Q: What chemical problem does this site pose?

A: The target is a deoxyuridine 5'-triphosphate nucleotidohydrolase from Actinomycetota. The site combines an exposed strand edge, lined with small nonpolar side chains, and an N-terminal loop rich in proline, leucine and aspartate. A binder has to satisfy backbone hydrogen bonds while covering greasy surface next to charges. All structures and binding effects here come from computation, not measurement.

Q: The target sequence is: MLDPDLLPPSYARAGDAGADLRARHDVVLAPGERALVDTGVAVAVPQGHVGLVHPRSGLAVKHGITVVNAPGTVDSGYRGELKVCLLNTDARESYTVRRGERIAQLVIQPVVTARFVPSDELDDSERGERGFGSSGTH

The starting minibinder, of 69 residues, is: GLEVWVFYIYPGPPTPEEKEEMLERFVRAVRRVGARGLETLRRYLEEATQYPPELLAEMRRALEAAEAQ

The two are predicted to dock like this:
């Protein structure tokens, strides 16, 4: 059975980098507490891309709520429900996450697969330690 | 237990084949949801900014057709 009352991810404004993820259920976060919060969404991220789960600035600024493993990585092969590990960093106040509340944002972006090649040298250091020239030769 | 919304992500401007695939996926989703799910999808499409206008128009027509049955 689908969860018919939960709004899917949406971009609040045209051009926003992240789509909102919403809490599937109410969750109370006591001071210093973390919880894994369901979103009611699964995604098929295409090959060559990654999903990144970032905190919402409003929750962070107003209530000290962050995402423990930000940015949370959604690999192109992951097909499970997206979950967000929220942390209440406030020392005194609980925060109640309400079902349907926007709790994180999902950014989809291109990503490369690195080929790491061991080397015994870097590019000419005579250019100094200030990031001159192109390093990255093998 | 409850099922989740499932989304395929199309990162660039869609090709004609991709637009057809996107619409086919949406039509199948519309056929599987109940009346509350149809209302949620209507609200979702009202806020959507990421679809080409002609694709969005077709998605809305599919939703209206499902609502009429």
């Amino acid at each position: 059975m689908l969860d018919p009352d939960l709004l899917p991810p949406s971009y609040a404004r045209a051009g926003d980098a992240g789509a909102d993820l919403r809490a599937r259920h109410d969750v109370v976060l006591a001071p210093g507490e973390r919880a894994l919060v369901d979103t009611g969404v699964a995604v098929a991220v295409p090959q060559g891309h990654v999903g990144l789960v970032h905190p919402r600035s409003g929750l962070a600024v107003k209530h000290g709520i962050t995402v423990v493993n930000a940015p949370g990585t959604v690999d192109s092969g992951y097909r499970g429900e997206l979950k967000v590990c929220l942390l209440n960093t406030d020392a005194r106040e609980s925060y109640t996450v309400r079902r349907g509340e926007r709790i994180a944002q999902l950014v989809i972006q291109p990503v490369v697969t690195a080929r790491f090649v061991p080397s015994d040298e870097l590019d000419d250091s005579e250019r100094g330690e200030r990031g001159f020239g192109s390093s990255g030769t093998h | 237990g409850l099922e989740v919304w499932v989304f395929y992500i199309y990162p660039g401007p869609p090709t004609p084949e991709e637009k057809e695939e996107m619409l086919e996926r949406f039509v199948r989703a519309v056929r599987r949801v109940g009346a509350r799910g149809l209302e949620t999808l209507r609200r979702y499409l009202e806020e959507a900014t990421q679809y080409p206008p002609e694709l969005l128009a077709e998605m809305r027509r599919a939703l209206e057709a499902a609502e009429a049955q």

The first design makes V4N, F7L and I9Y in the binder. What do the old residues touch?

A: Val4 meets the target's Gly40, Val41 and Glu81. Phe7 covers target Pro8, Pro9 and Val41, and Ile9 covers Val43, Pro46 and Ile108. The set is computed to be unfavorable, so the start remains the working design. No reliable pose emerges, perhaps because several nonpolar contacts are disturbed at once.

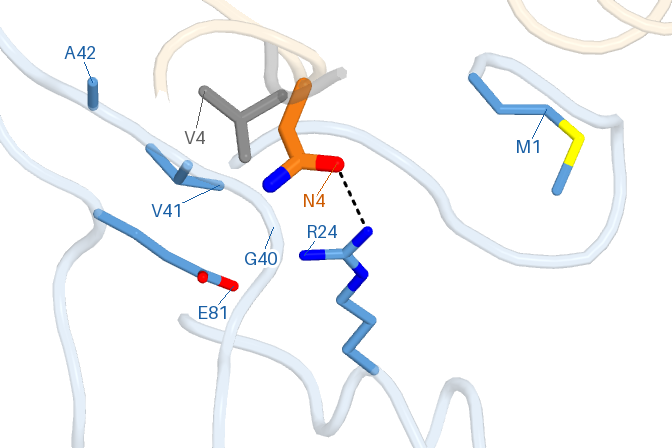
V4N near target Gly40, Val41 and Glu81, with the old side chain gray, the new one orange and target residues blue. The close-ups each come from a single predicted structure, whose polar contacts are dashed; the text goes by what most predictions agree on, which may be fewer bonds.

Q: What about L2D with F7I?

A: Binder Leu2 only grazes target Met1 and Leu2, while Phe7 also pairs its backbone with target Ala42 and Ala44. Computed to be favorable, this becomes the working design. Asp2 bonds backbone to backbone with target Leu2, and Ile7 keeps the strand pairing while touching Pro9 and Val43. A branched side chain may suit this strand, though the edits share the credit.

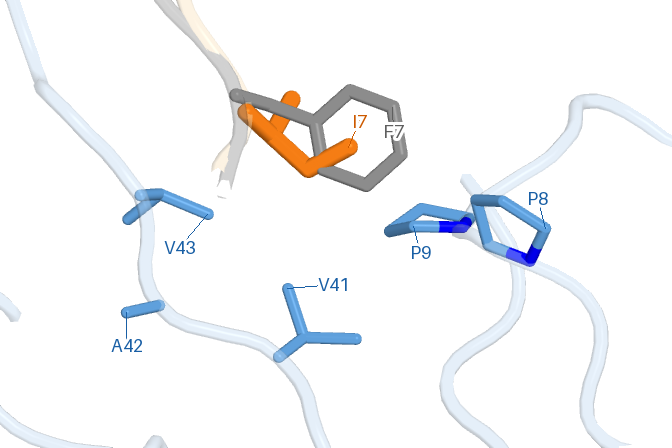
F7I beside target Pro8, Pro9, Val41 and Val43.

Q: And W5V, R36A and T40W?

A: Trp5 lies against target Leu2 and Pro8 and hydrogen-bonds to the backbone of Leu6, Gly40 and Ala42. Arg36 touches target Pro4, and Thr40 meets Pro4 and Leu7. The trio is computed to be strongly unfavorable. No dependable pose remains; losing the broad indole is one plausible cause.

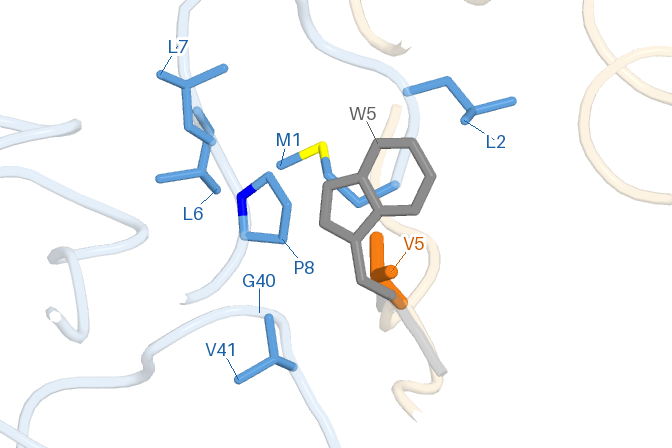
W5V among target Leu2, Leu6, Pro8 and Gly40.

Q: How do E3N, V4I and V6P fare?

A: Glu3 forms a salt bridge with target Arg24, Val4 sits by Gly40, Val41 and Glu81, and Val6 skims Ala42. The change is computed to be strongly favorable and is carried forward. Asn3 bonds to the backbone of target Asp3 and touches Pro4, Ile4 adds Ala42, and Pro6 makes little contact. Binder Gly34 now bonds to target Leu2 and Asp3, suggesting a better seated target loop.

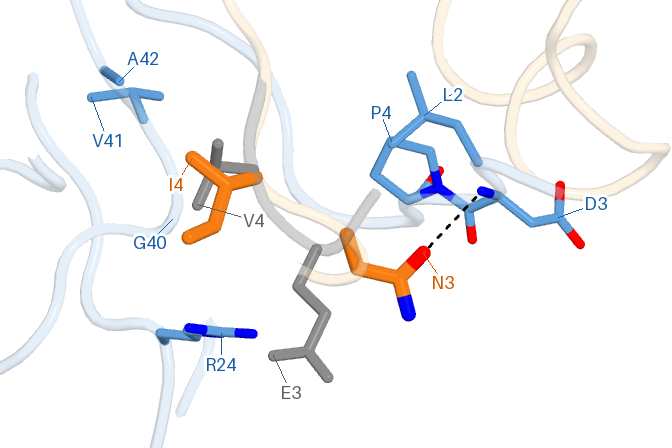
V4I and E3N near target Asp3, Pro4, Arg24 and Ala42.

Q: What happens with I4V, I7F and R36K?

A: Ile4 spans target Gly40 to Ala42 and Glu81, Ile7 touches Pro9 and Val43, and Arg36 meets Asp3 and salt-bridges Asp5. This is computed to be unfavorable. Val4 keeps the same partners, but Phe7 misses target Val43, and Lys36 keeps the bridge while leaving Asp3. Those losses may explain it.

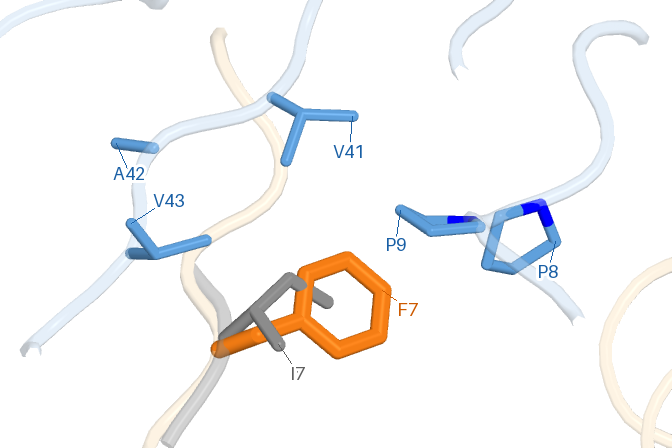
I7F near target Pro8, Val41 and Val43.

Q: Suppose the edits are G34Y and Y44W?

A: Gly34 bonds through its backbone to target Leu2 and Asp3. Tyr44 covers target Pro8 to Ser10 and bonds to the Pro9 backbone. The pair is computed to be markedly unfavorable. Tyr34 has no lasting contact, and Trp44 keeps its hydrogen bond but covers only Pro8. The binder's loop may need glycine's flexibility.

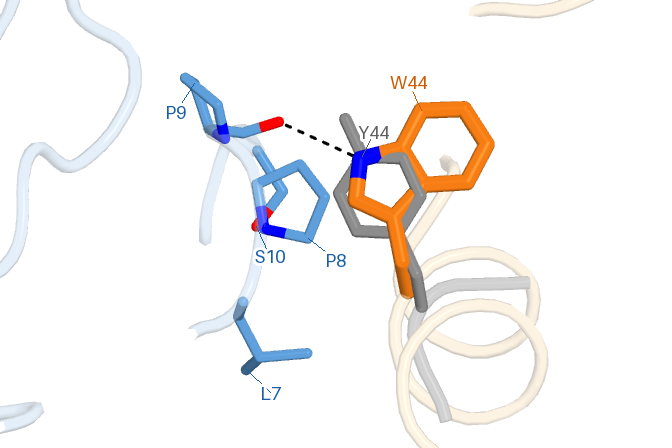
Y44W beside target Pro8, Pro9 and Ser10.

Q: And I7S, R32S and A35E?

A: Ile7 rests on target Pro9 and Val43, Arg32 brushes Met1 and Leu2, and the Ala35 backbone bonds to Asp3. Together the edits are computed to be very unfavorable. Ser7 keeps the strand pairing without the nonpolar cover, and Ser32 and Glu35 make no steady contact. Glu35 may also be repelled by the target's aspartates.

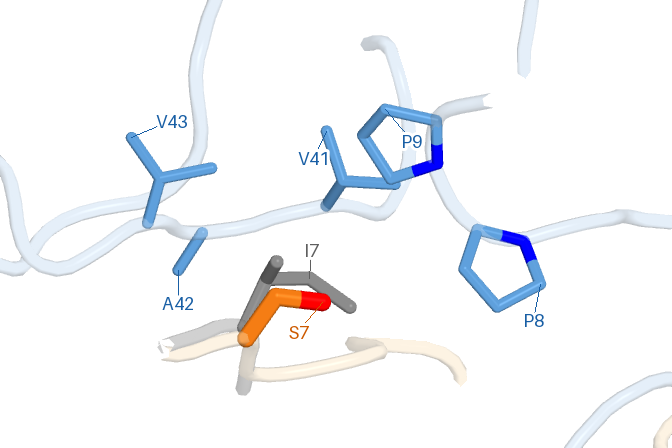
I7S beside target Pro9, Ala42 and Val43.

Q: What of I7F and R36K, with Ile4 left in place?

A: Again Ile7 holds target Pro9 and Val43, and Arg36 holds Asp3 and Asp5. The result is computed to be strongly unfavorable. Target Val43 and Asp3 lose these partners as before, and binder Trp5 leaves both nearby prolines. The contacts do not clearly explain why this fares worse than the version with Val4.

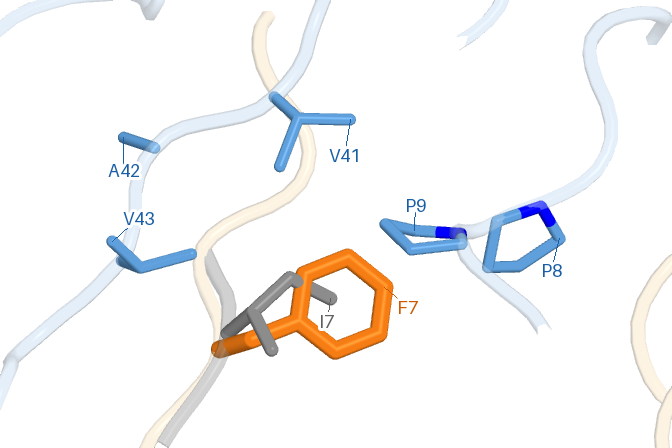
I7F near target Pro9, Val41 and Val43.

Q: How about R32L with G34Y?

A: Arg32 is marginal at the interface, whereas Gly34 bonds to target Leu2 and Asp3. This combination is computed to be highly unfavorable. Both new residues reach only target Met1, and binder Asn3 lets go of Asp3 and Pro4. Tyrosine again removes glycine's backbone bonds, a likely cost.

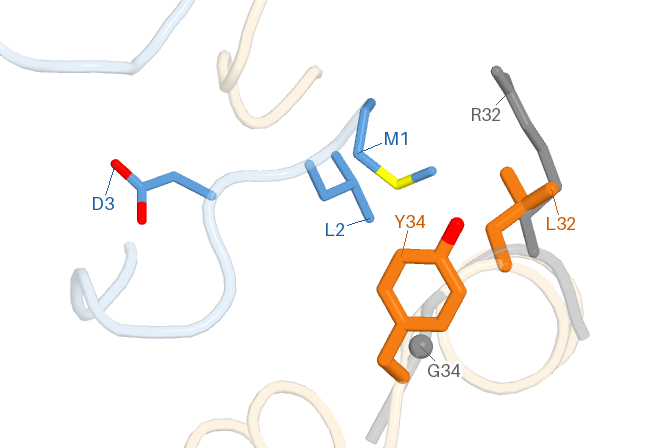
G34Y and R32L by target Met1, Leu2 and Asp3.

Q: What do I9E, A35H and T40R do?

A: Ile9 nestles among target Val43, Val45, Pro46 and Ile108. Ala35 bonds to target Asp3, and Thr40 bonds to the Pro4 backbone while touching Asp5 and Leu7. They are computed to be strongly unfavorable. The pose becomes uncertain, plausibly because burying a carboxylate in Ile9's greasy patch is costly.

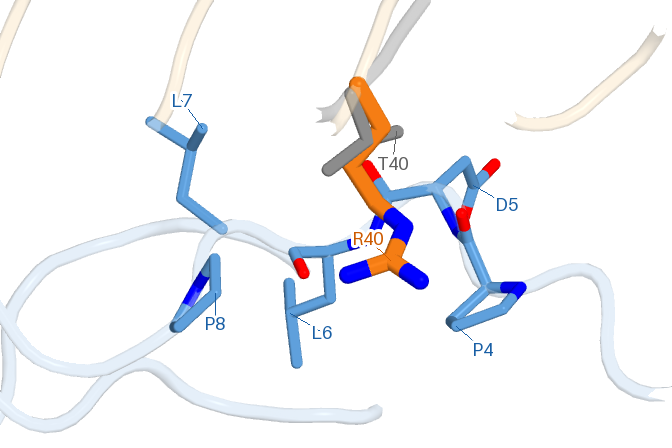
T40R, laid onto the earlier design's pose, near target Pro4, Asp5 and Leu7.

Q: And N3R, I4L and R43E?

A: Asn3 engages target Asp3 and Pro4, Ile4 spans Gly40 to Ala42 and Glu81, and Arg43 leans on Leu7. The outcome is computed to be unfavorable. Arg3 comes close to target Arg24, where like charges probably repel. Leu4 loses Val41 and Ala42, while Glu43 keeps Leu7.

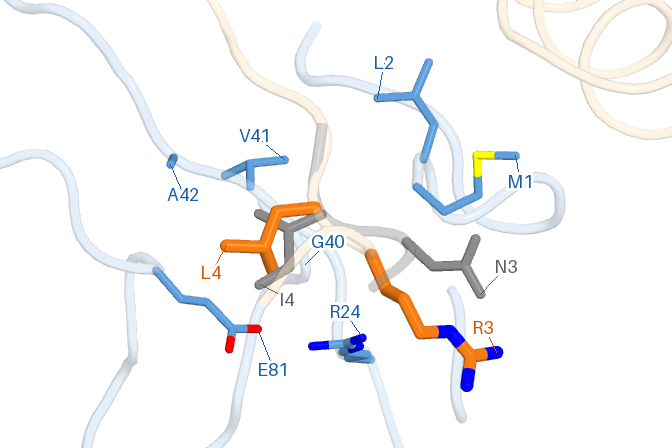
I4L and N3R near target Met1, Arg24 and Val41.

Q: What about V33H, R36H and Y44M?

A: Val33 touches target Leu2, Arg36 meets Asp3 and Asp5, and Tyr44 covers Pro8 to Ser10. These are computed to be very unfavorable. His33 keeps Leu2, but His36 meets only Pro4 and Met44 only Pro8. Methionine lacks tyrosine's ring and hydroxyl, which may contribute.

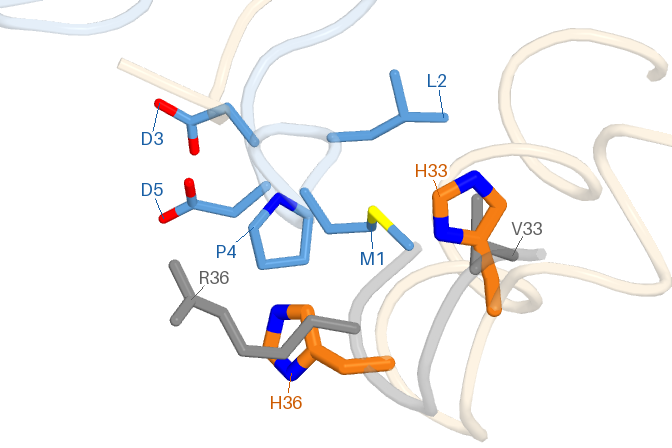
R36H and V33H along target Leu2 to Asp5.

Q: And Y8G with Y44S?

A: Tyr8 rests on target Ala44, and Tyr44 on Pro8 to Ser10. Removing both rings is computed to be strongly unfavorable. Gly8 has no stable contact and may loosen the binder's strand, while Ser44 retains only target Pro8.

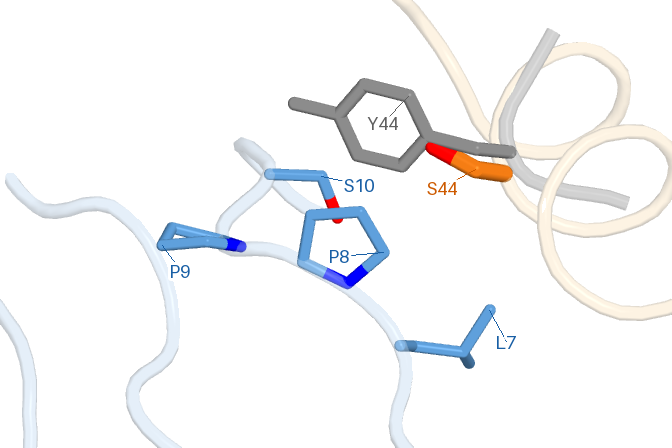
Y44S near target Pro8, Pro9 and Ser10.

Q: What does R36I do alone?

A: Arg36 lies against target Asp3 and Asp5, with a backbone bond to the first and a salt bridge to the second. The edit is computed to be favorable and joins the working design. Ile36 keeps all of this except the bridge, and binder Asp2 gains a bridge to target Arg24. Fit seems to matter more than charge at position 36.

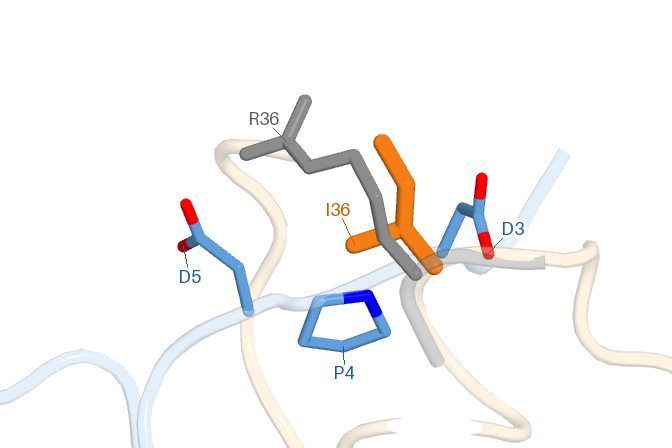
R36I beside target Asp3, Pro4 and Asp5.

Q: And I36Y?

A: Ile36 sits against target Asp3 and Asp5. Replacing it with tyrosine is computed to be strongly unfavorable. Tyr36 touches only target Pro4, and binder Gly34 loses its bond to Asp3. The ring probably fits this stretch of loop poorly.

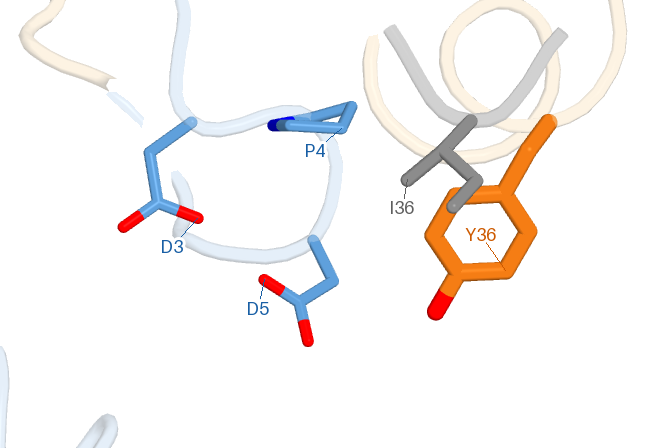
I36Y beside target Asp3, Pro4 and Asp5.

Q: How do N3K and Y44W turn out?

A: Asn3 now touches target Leu2 to Pro4, and Tyr44 spans Leu7 to Ser10. The pair is computed to be markedly unfavorable. Lys3 makes only glancing contacts, and Trp44 again covers just Pro8 while bonding to Pro9. Both longer side chains appear to fit less closely.

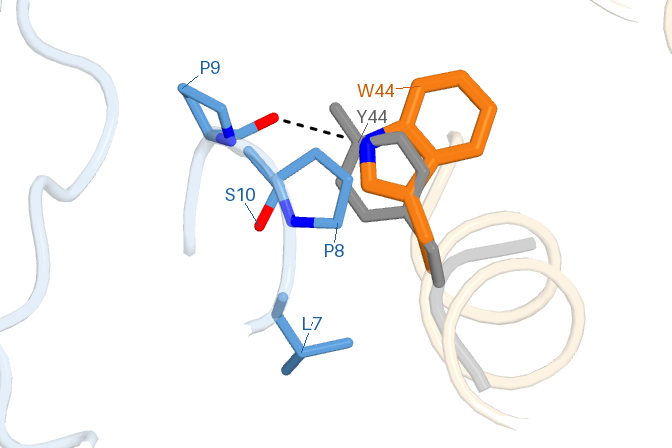
Y44W along target Leu7 to Ser10.

Q: What about I9T and R43L?

A: Ile9 fills the patch around target Val43 and Ile108, and Arg43 rests on Leu7. This is computed to be highly unfavorable. Thr9 bonds to the target's Ala44 backbone but leaves the patch, and Leu43 hardly reaches Leu7. A hydrogen bond apparently cannot replace the lost packing.

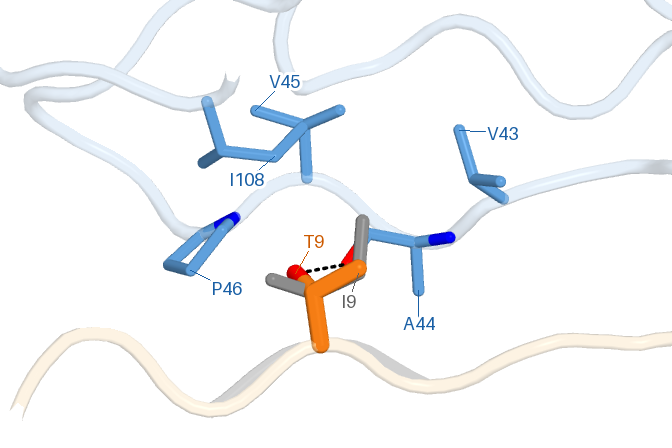
I9T near target Val43, Ala44, Pro46 and Ile108.

Q: And D2E, N3R and P11L?

A: Asp2 bridges target Arg24 and Arg99, Asn3 touches Leu2 to Pro4, and Pro11 meets Pro46 and His49. The set is computed to be strongly unfavorable. Glu2 keeps only Arg24, Arg3 loses Pro4, and Leu11 keeps proline's partners. Aspartate's shorter reach may suit the arginine pair better.

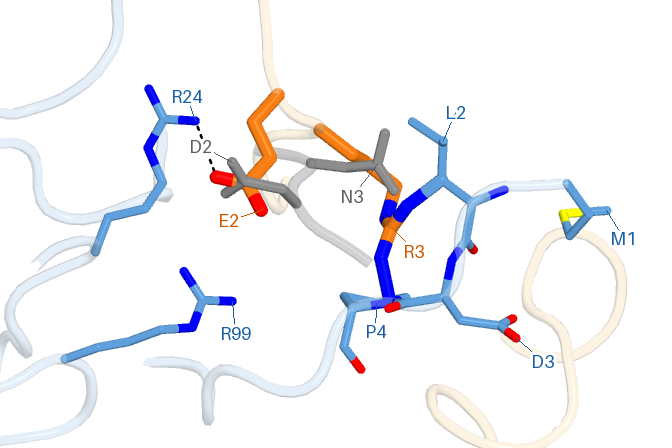
N3R and D2E near target Pro4, Arg24 and Arg99.

Q: What does I7F do by itself?

A: Ile7 now contacts target Pro8, Pro9, Val41 and Val43. The swap is computed to be strongly unfavorable. Phe7 keeps the strand pairing but misses Val43, and binder Trp5 loses Pro8. With the edit isolated, the likely reading is that the ring fits worse and disturbs its neighbors.

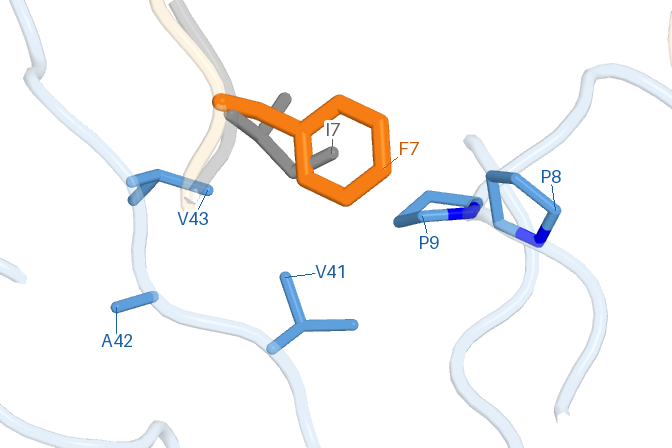
I7F among target Pro8, Pro9, Val41 and Val43.

Q: Which design is best overall?

A: The one carrying L2D, E3N, V4I, V6P, F7I and R36I. It is computed to be far more favorable than the start, with a confidently predicted interface.

Its sequence is: GDNIWPIYIYPGPPTPEEKEEMLERFVRAVRRVGAIGLETLRRYLEEATQYPPELLAEMRRALEAAEAQ

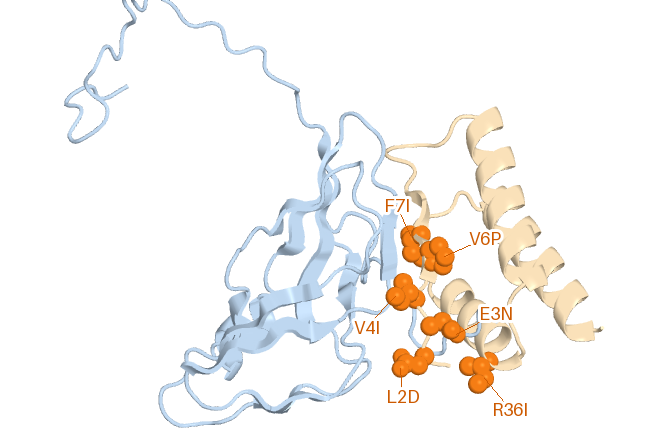
The final complex, with the target pale blue, the binder pale orange and side chains that differ from the start as orange spheres.

Q: So what does this target want from a binder?

A: The predictions favor a strand paired with target Gly40, Ala42 and Ala44, carrying tryptophan at binder position 5 and isoleucine at 7 and 9 to cover the prolines and valines. Around the target's N-terminal loop, they favor binder Asn3, Gly34, Ile36, Thr40 and Tyr44, with Asp2 facing the target's arginines.

The clearest things to avoid are phenylalanine at binder position 7 and tyrosine at 36, each tested alone. Grouped edits also argue, less firmly, against polar residues at 7 or 9, positive charge at 3, bulk at 34 and replacing Tyr44.